Minibinder design against a Paracoccus HK97-gp10 family putative phage morphogenesis protein

Target sequence: MAWCRSRRWWKTMVEGIPQFQAMMRRRMAAAIAAGKRASEQGGETLVQQAKFLVPVDQGELARSIRSEPTDSVSTTNGTRAFVGVLVKAGDETTVVQNSTGGRFQNARIQEFGTKSRAANPFFFPAWRANKRRIRASITRAIRKALTS

Starting binder: MKKFFSDAVQKLILKDFMKSEKEILKKNPNFRAAAKALSGGGGDDEDSILKSYSEKYLKEALQ

This is the structural model for those sequences.
């Protein structure tokens, strides 16, 4: 009985392990795909909301706001995996130069201001206004992928 | 210049994956046995096993 139960247990376990692994891989791939897609949609929402808050005379700044899908980020401990998008403001067309030749990013100047210039925040207010809704949409998409 | 959703999305995936995995293991004793046999050093309790597998498959899928 004991060695027969051992053989029966082994056969059941061998048959179940590949099926379990395939299910886990399928579910994780679906969750990642859903999370990526929802993040792209959330990133575009943030881009549009931030562009809405940019002053009308700052067309180059508005055009510099974009969402970039990315699979990895650099950290102090090396490159690590990343699921989502990076929303960025500023590029080479938005770099300005002061009277002493220093280069400054106008996106940062507009968001935070200087000692002599008032701030015109556009990026973080858009994020604060939308972050809960975007997070909820990502959670909903992931959950749907895992329960279908 | 600005980042959005880096660690939060992975945490959201892991949270819902573990929750859904719990439900599946409740209903499938063979999968619970398989998960325990494949555990690479998780704890003896169910939550440690689920966390180990969720993290394993997340890392595997992101490679």
């Amino acid at each position: 009985m004991a060695w027969c139960r051992s053989r029966r247990w082994w056969k059941t376990m061998v048959e179940g392990i590949p099926q379990f692994q395939a299910m886990m891989r399928r579910r994780m791939a679906a969750a990642i795909a859903a999370g990526k897609r929802a993040s792209e949609q959330g990133g575009e929402t943030l881009v549009q909301q931030a562009k809405f808050l940019v002053p009308v005379d700052q067309g180059e700044l508005a055009r510099s706001i974009r969402s970039e899908p990315t699979d990895s980020v650099s950290t102090t401990n090396g490159t690590r995996a990343f699921v989502g998008v990076l929303v960025k403001a500023g590029d080479e067309t938005t770099v300005v130069q002061n009277s002493t030749g220093g280069r400054f990013q106008n996106a940062r100047i507009q968001e935070f201001g200087t000692k002599s210039r008032a701030a015109n925040p556009f990026f973080f207010p858009a994020w604060r206004a939308n972050k809960r809704r975007i997070r909820a949409s990502i959670t909903r998409a992931i959950r749907k992928a895992l329960t279908s | 210049m600005k980042k959005f959703f880096s660690d939060a999305v992975q945490k959201l995936i892991l949270k819902d994956f573990m929750k859904s995995e719990k439900e599946i293991l409740k209903k499938n004793p063979n999968f619970r046995a398989a998960a325990k046999a494949l555990s690479g050093g998780g704890g003896d309790d169910e939550d440690s096993i689920l966390k180990s597998y969720s993290e394993k498959y997340l890392k595997e899928a992101l490679q």

Every structure and binding outcome described here came from computation, not from experiment.

1. The first mutant carried I13Y, in the binder's first helix, where isoleucine lay against target M28, A31, I32 and I142. With I13Y, the binder was expected to bind far less tightly. No reliable model of the complex emerged. A large ring with a polar tip was probably a poor fit for this aliphatic pocket, and the starting design remained the current lead.

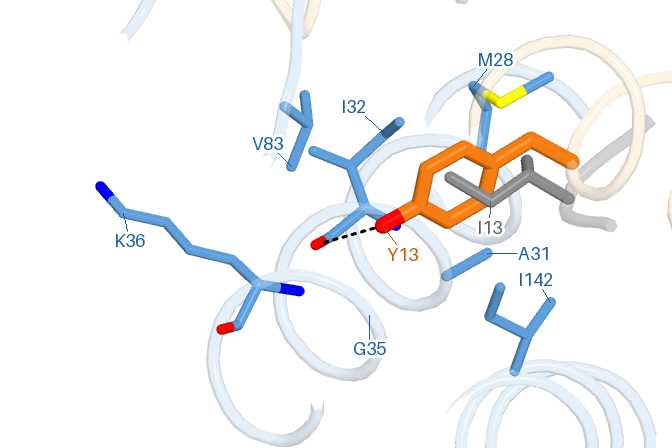
I13Y beside target M28, A31, I32 and I142, with the old side chain in gray, the new one in orange and target residues in blue. Only one of the repeated predictions is pictured each time, with dashes for its possible hydrogen bonds; the description keeps to bonds found in a majority of the models.

2. E60D shortened a glutamate in the third helix that formed a salt bridge with target R25. In the prediction, the mutant held the target about as firmly as the current lead, and it was not kept. Aspartate made no lasting contact, so the bridge itself seemed dispensable, at least while the negative charge remained.

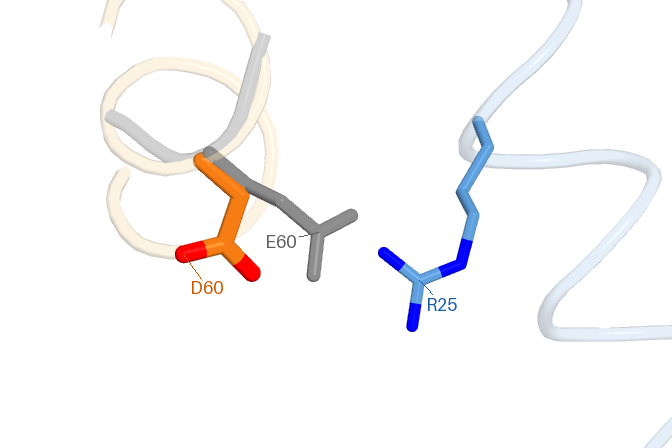
E60D near target R25.

3. Q10N and F31M came together. In the first helix, Q10 hydrogen-bonded to the backbone of target A81 and touched V83; in the second, F31 rested on target Q19, F20 and M23. Of the current lead and this mutant, the better predicted binder was the lead. N10 bonded to the target backbone at both A81 and V83, whereas M31 reached only M23. Losing the ring's broad contact may have been costly, though the two mutations were not separated.

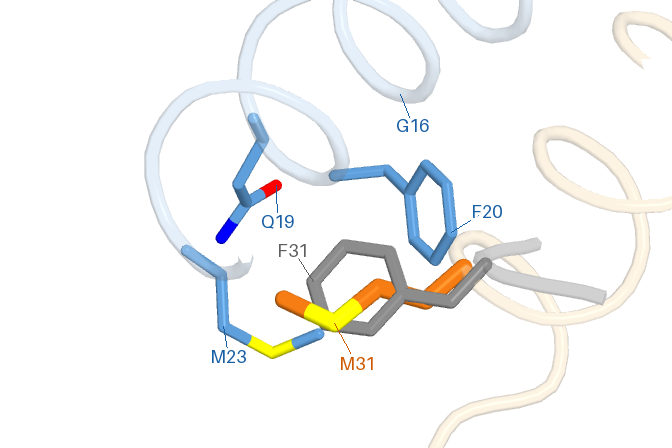
F31M with target Q19, F20 and M23.

4. F5L and F17M replaced two phenylalanines. F5, in the binder's strand, touched target W127 and I134, while F17, in the first helix, touched target M24, R27, M28 and L146. The predicted verdict was a large loss. M17 kept the same partners, and L5 met target G42, V85, V87 and W127, with a backbone hydrogen bond to V85. Binder K3 moved close to the like-charged target R135. Repulsion or lost aromatic surface could have outweighed the new contacts.

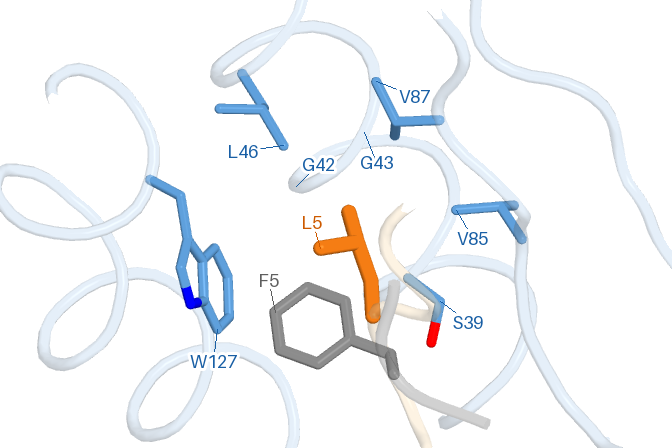
F5L among target G42, V85, V87 and W127.

5. K3I and D16L removed two charges. K3, in the strand, leaned on target L86, and D16, in the first helix, formed a salt bridge with target R143. With both mutations, the binder was expected to bind more tightly, and it became the current lead. I3 made a backbone hydrogen bond to target V87 and nestled against F123, F124 and W127, while L16 lay on target T139 and I142. Isoleucine favors strands and suits an aromatic cluster, which may explain the gain, but leucine could have contributed too.

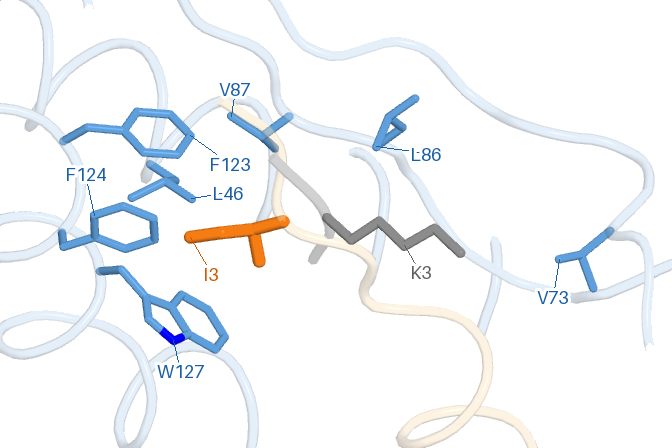
K3I with target V87, F123, F124 and W127.

6. F31Y added a hydroxyl to the ring that rested on target Q19, F20 and M23. The modelled binder held the target about as firmly as before, and the current lead stayed. Y31 still covered target F20 and M23, suggesting that either aromatic ring could serve here.

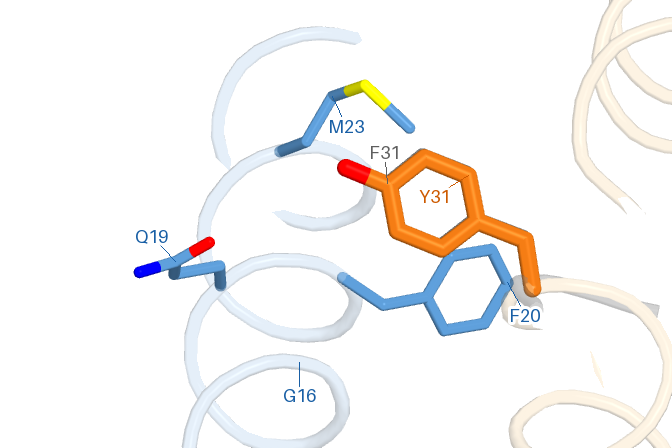
F31Y against target Q19, F20 and M23.

7. L16M and E21P both altered the first helix, where L16 touched target T139 and I142, and E21 touched target M24. The current lead was by far the better predicted binder of the two. M16 retained both partners and added target R143, while P21 met target R27. Proline lacks the amide hydrogen needed within a helix, making it the likelier culprit, though it was not tried alone.

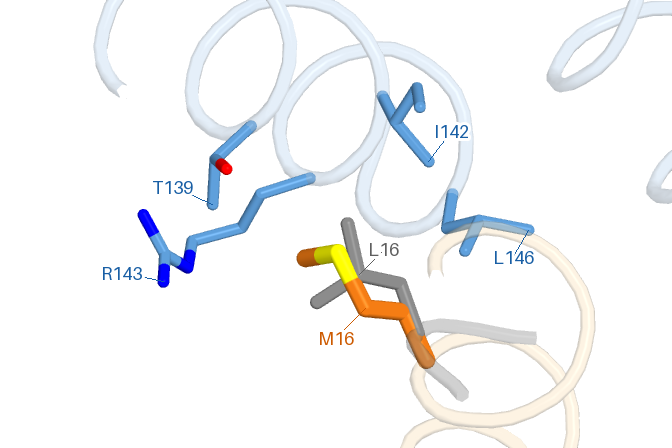
L16M beside target T139, I142 and R143.

8. L16A trimmed the leucine lying on target T139 and I142. The computed verdict was neutral, and leucine was retained. A16 touched only target I142, and binder L12 lost its contacts with T139 and I142. Bulk at position 16 therefore seemed unnecessary, hinting that mutant 5 owed more to K3I or to removing the aspartate.

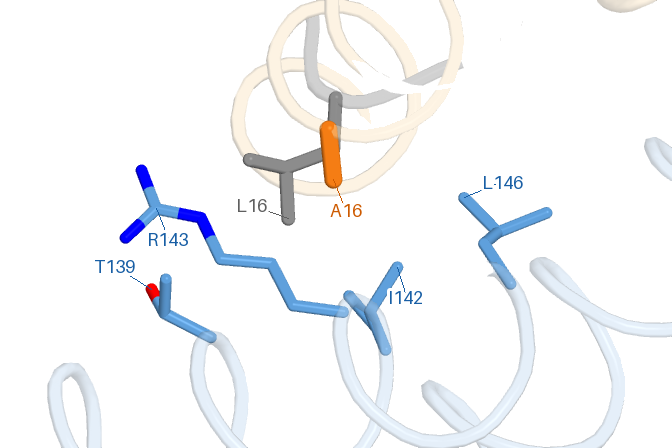
L16A beside target T139 and I142.

9. F4K and L62K replaced a strand residue touching target L86 and a third-helix residue touching target I32 and A81. With both lysines, the binder was expected to bind about as tightly, and neither was carried forward. K4 still lay on target L86, while K62 only grazed target I32, A81 and V83. Both sites were probably exposed enough to accept a charge.

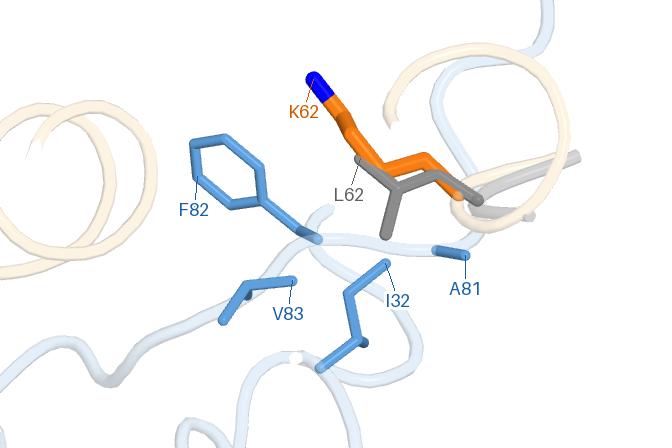
L62K near target I32, A81 and V83.

10. L16K and F31V changed the leucine on target T139 and I142 and the ring on target Q19, F20 and M23. In the model, this mutant held the target less firmly than the current lead. K16 still touched target I142 but brought a positive charge near R143, and V31 reached only target F20. Either repulsion or reduced packing could have been responsible.

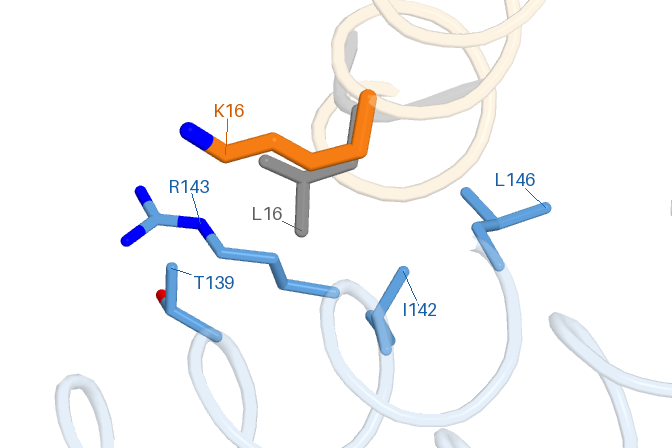
L16K with target I142 and R143.

11. D7F replaced a strand aspartate that had no consistent contact with the target. Of the two designs, the mutant was the better predicted binder, and it became the current lead. F7 settled among target G42, G43, L46, V85, W127 and I134 and made a backbone hydrogen bond to V85. The strand also changed register, with binder I3 taking over from M1 the backbone bond to target A89. Filling a hydrophobic groove and extending the strand pairing probably both helped.

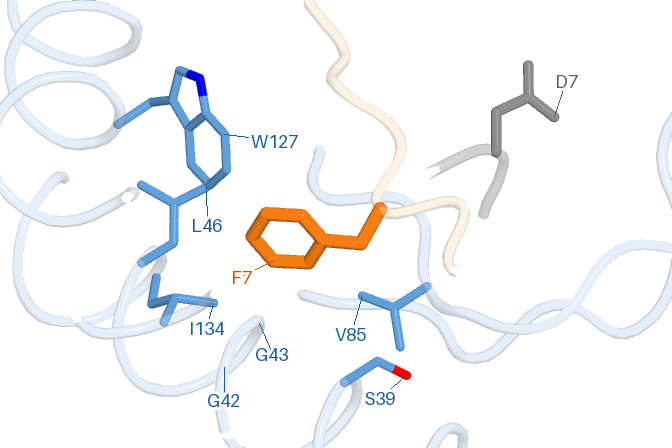
D7F among target L46, V85, W127 and I134, with the old binder laid onto the new pose.

12. F17I and F31Y altered the rings that lay on target M24, R27, M28 and L146, and on target Q19, F20 and M23, respectively. The predicted verdict was neutral, so the current lead stood. Binder I17 kept every partner except target M24, and Y31 kept all three. Position 17 apparently did not require an aromatic side chain.

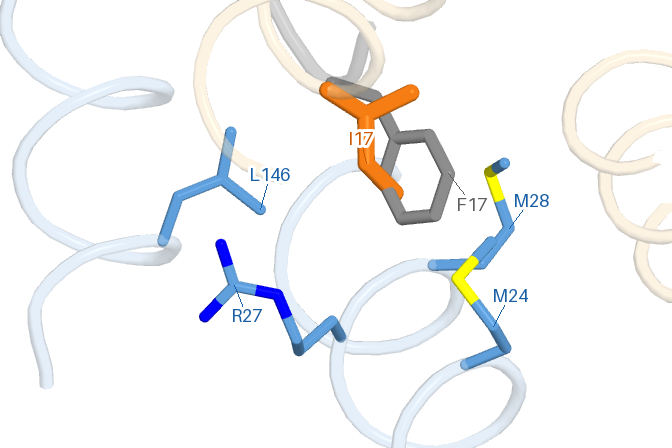
F17I with target M24, R27, M28 and L146.

13. K2R and S6M came next. K2, just before the strand, touched target G90 and sat near the positive R66 and K88, while S6, within the strand, touched target F82. With these mutations, the binder was expected to bind about as tightly, and neither was kept. R2 preserved the unfavorable pairing of charges. M6 reached target V73 and L86 as well as F82, without evident benefit.

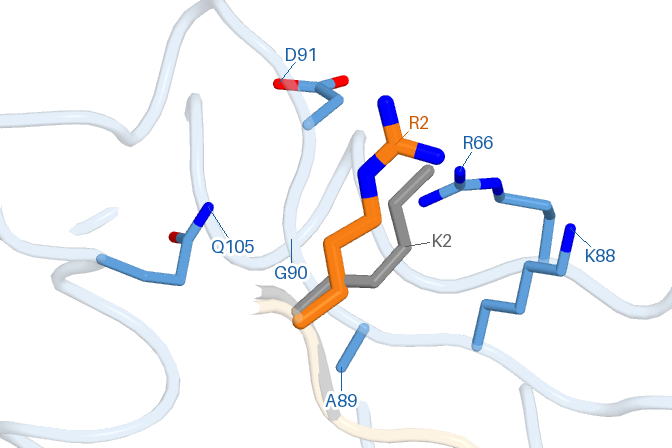
K2R near target R66, K88 and G90.

14. K2Q and D45K changed the lysine near target R66, K88 and G90 and a third-helix aspartate with no stable target contact. The modelled mutant held the target more firmly and became the current lead. Q2 hydrogen-bonded to target R66 and still touched G90, while K45 stayed clear of the interface. Binder Y57 also gained a hydrogen bond to target Q21. Trading repulsion for a hydrogen bond at position 2 was the likeliest reason, although an indirect effect of D45K could not be excluded.

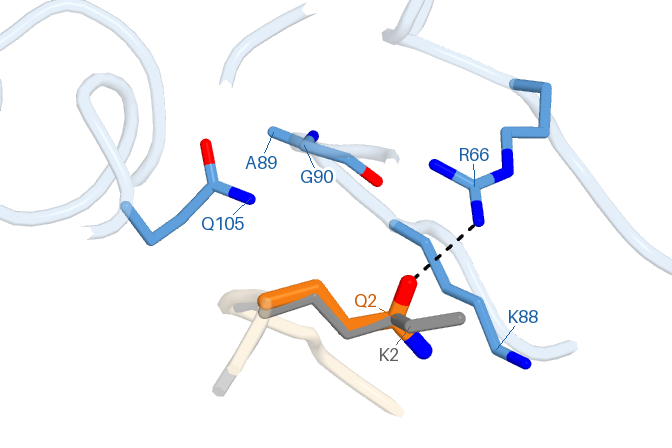
K2Q near target R66, K88 and G90.

15. A35V enlarged a second-helix residue on target F20, and E60Q neutralized the salt-bridge partner of target R25. Between this mutant and the current lead, the prediction favored the lead. V35 stayed on target F20, but binder L38 lost target F20 and Q21, and Q60 only brushed R25. Valine may have crowded the helix against the target, or the missing negative charge may have mattered.

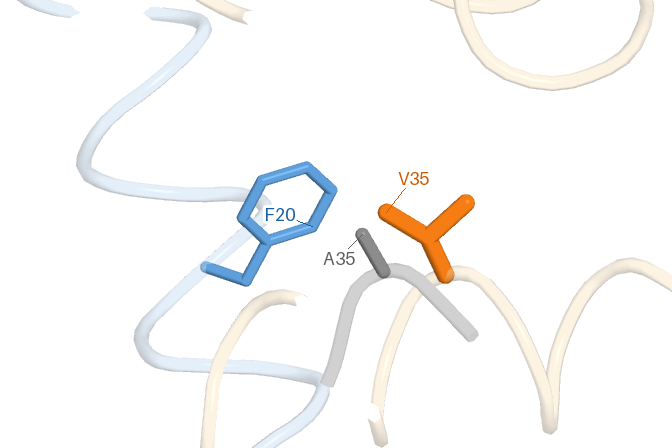
A35V against target F20.

16. F4M and F5Y changed neighboring strand residues. F4 now lay on target K88, while F5 made a backbone bond to target V87 and touched F123, F124 and W127. The computed verdict was a loss, and both were dropped. M4 touched target L86 and K88; Y5 kept the backbone bond but lost target F124. Since position 4 had earlier accepted lysine, a hydroxyl in the aromatic cluster was the more plausible cause.

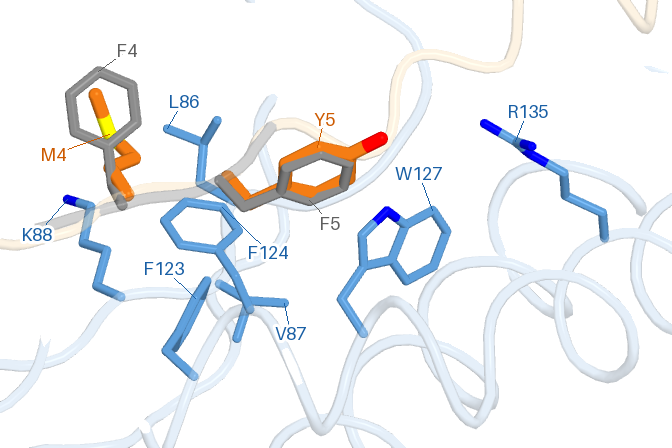
F5Y and F4M with target L86, V87, K88, F123, F124 and W127.

17. E60K reversed the charge of the residue bridging to target R25. With E60K, the binder was expected to bind much less tightly, and the current lead was unchanged. K60 made no persistent target contact. Aspartate had also lost contact, yet without penalty, so the sign of the charge near R25 probably mattered more than the bridge.

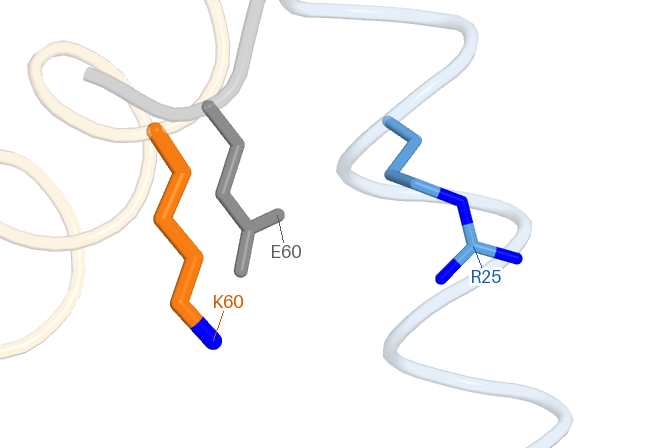
E60K near target R25.

18. F5V and F31I replaced the ring on target F123, F124 and W127 and the ring on target F20 and M23. In the prediction, the mutant held the target less firmly and was not kept. V5 retained its partners and its backbone bond to target V87. Binder I31 touched only target F20, which binder A34 and A35 no longer reached. Smaller branched side chains probably covered these surfaces less well, though the blame could not be divided.

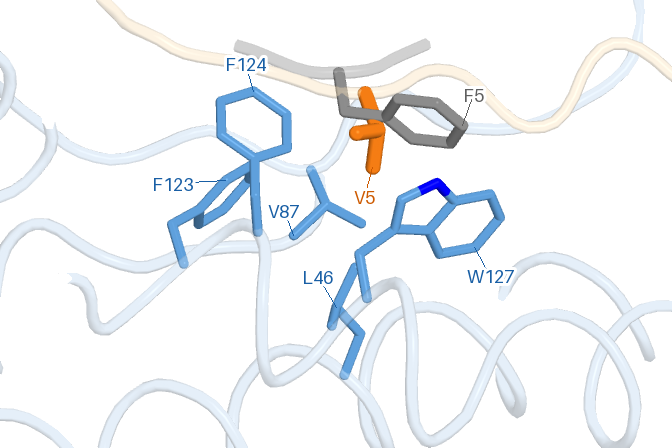
F5V with target V87, F123, F124 and W127.

The best design overall was mutant 14, which carried K2Q, K3I, D7F, D16L and D45K. Its complex was modelled with confidence, and it was predicted to bind far better than the starting design.

Final binder: MQIFFSFAVQKLILKLFMKSEKEILKKNPNFRAAAKALSGGGGDKEDSILKSYSEKYLKEALQ

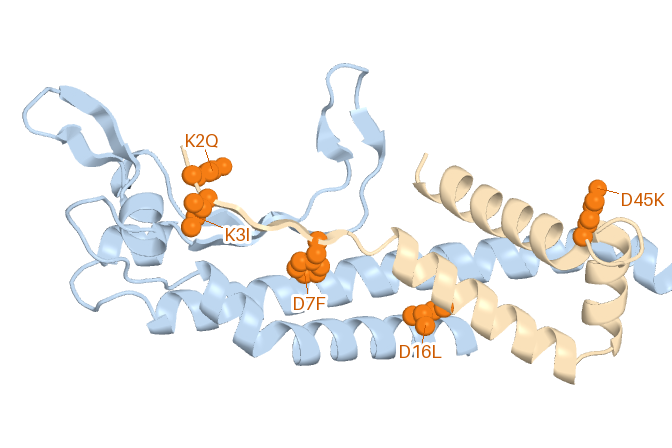
The whole final complex, with the target in pale blue, the binder in pale orange and the side chains that differ from the start as orange spheres.

The predictions favored a binder strand paired with the target's, with binder positions 3, 5, 7 and 9 making backbone bonds to target A89, V87, V85 and V83. These positions carried hydrophobic side chains. In the final model, binder I3 met target A107, F112 and F123; F5 met F123, F124 and W127; and F7 met S39, V85 and I138. Phenylalanine at 7 was the only mutation to improve predicted binding on its own. Every mutant that replaced F5 fared worse, though each carried a second mutation.

In the helices, the predictions favored the aliphatic I13 against target A31, I32 and I142, a hydrophobic residue at 17 against target M28 and L146, and an aromatic ring at 31 over target F20 and M23. Near the target's arginines, they favored neutral glutamine at binder position 2, leucine or alanine at 16, and an acidic residue at 60. Binder positions 4, 6 and 62 appeared more tolerant.

The predictions argued most directly against tyrosine at 13 and lysine at 60. On the weaker evidence of paired mutations, they also discouraged proline within the first helix, valine at 35, and positive charges facing target R66, K88 or R143.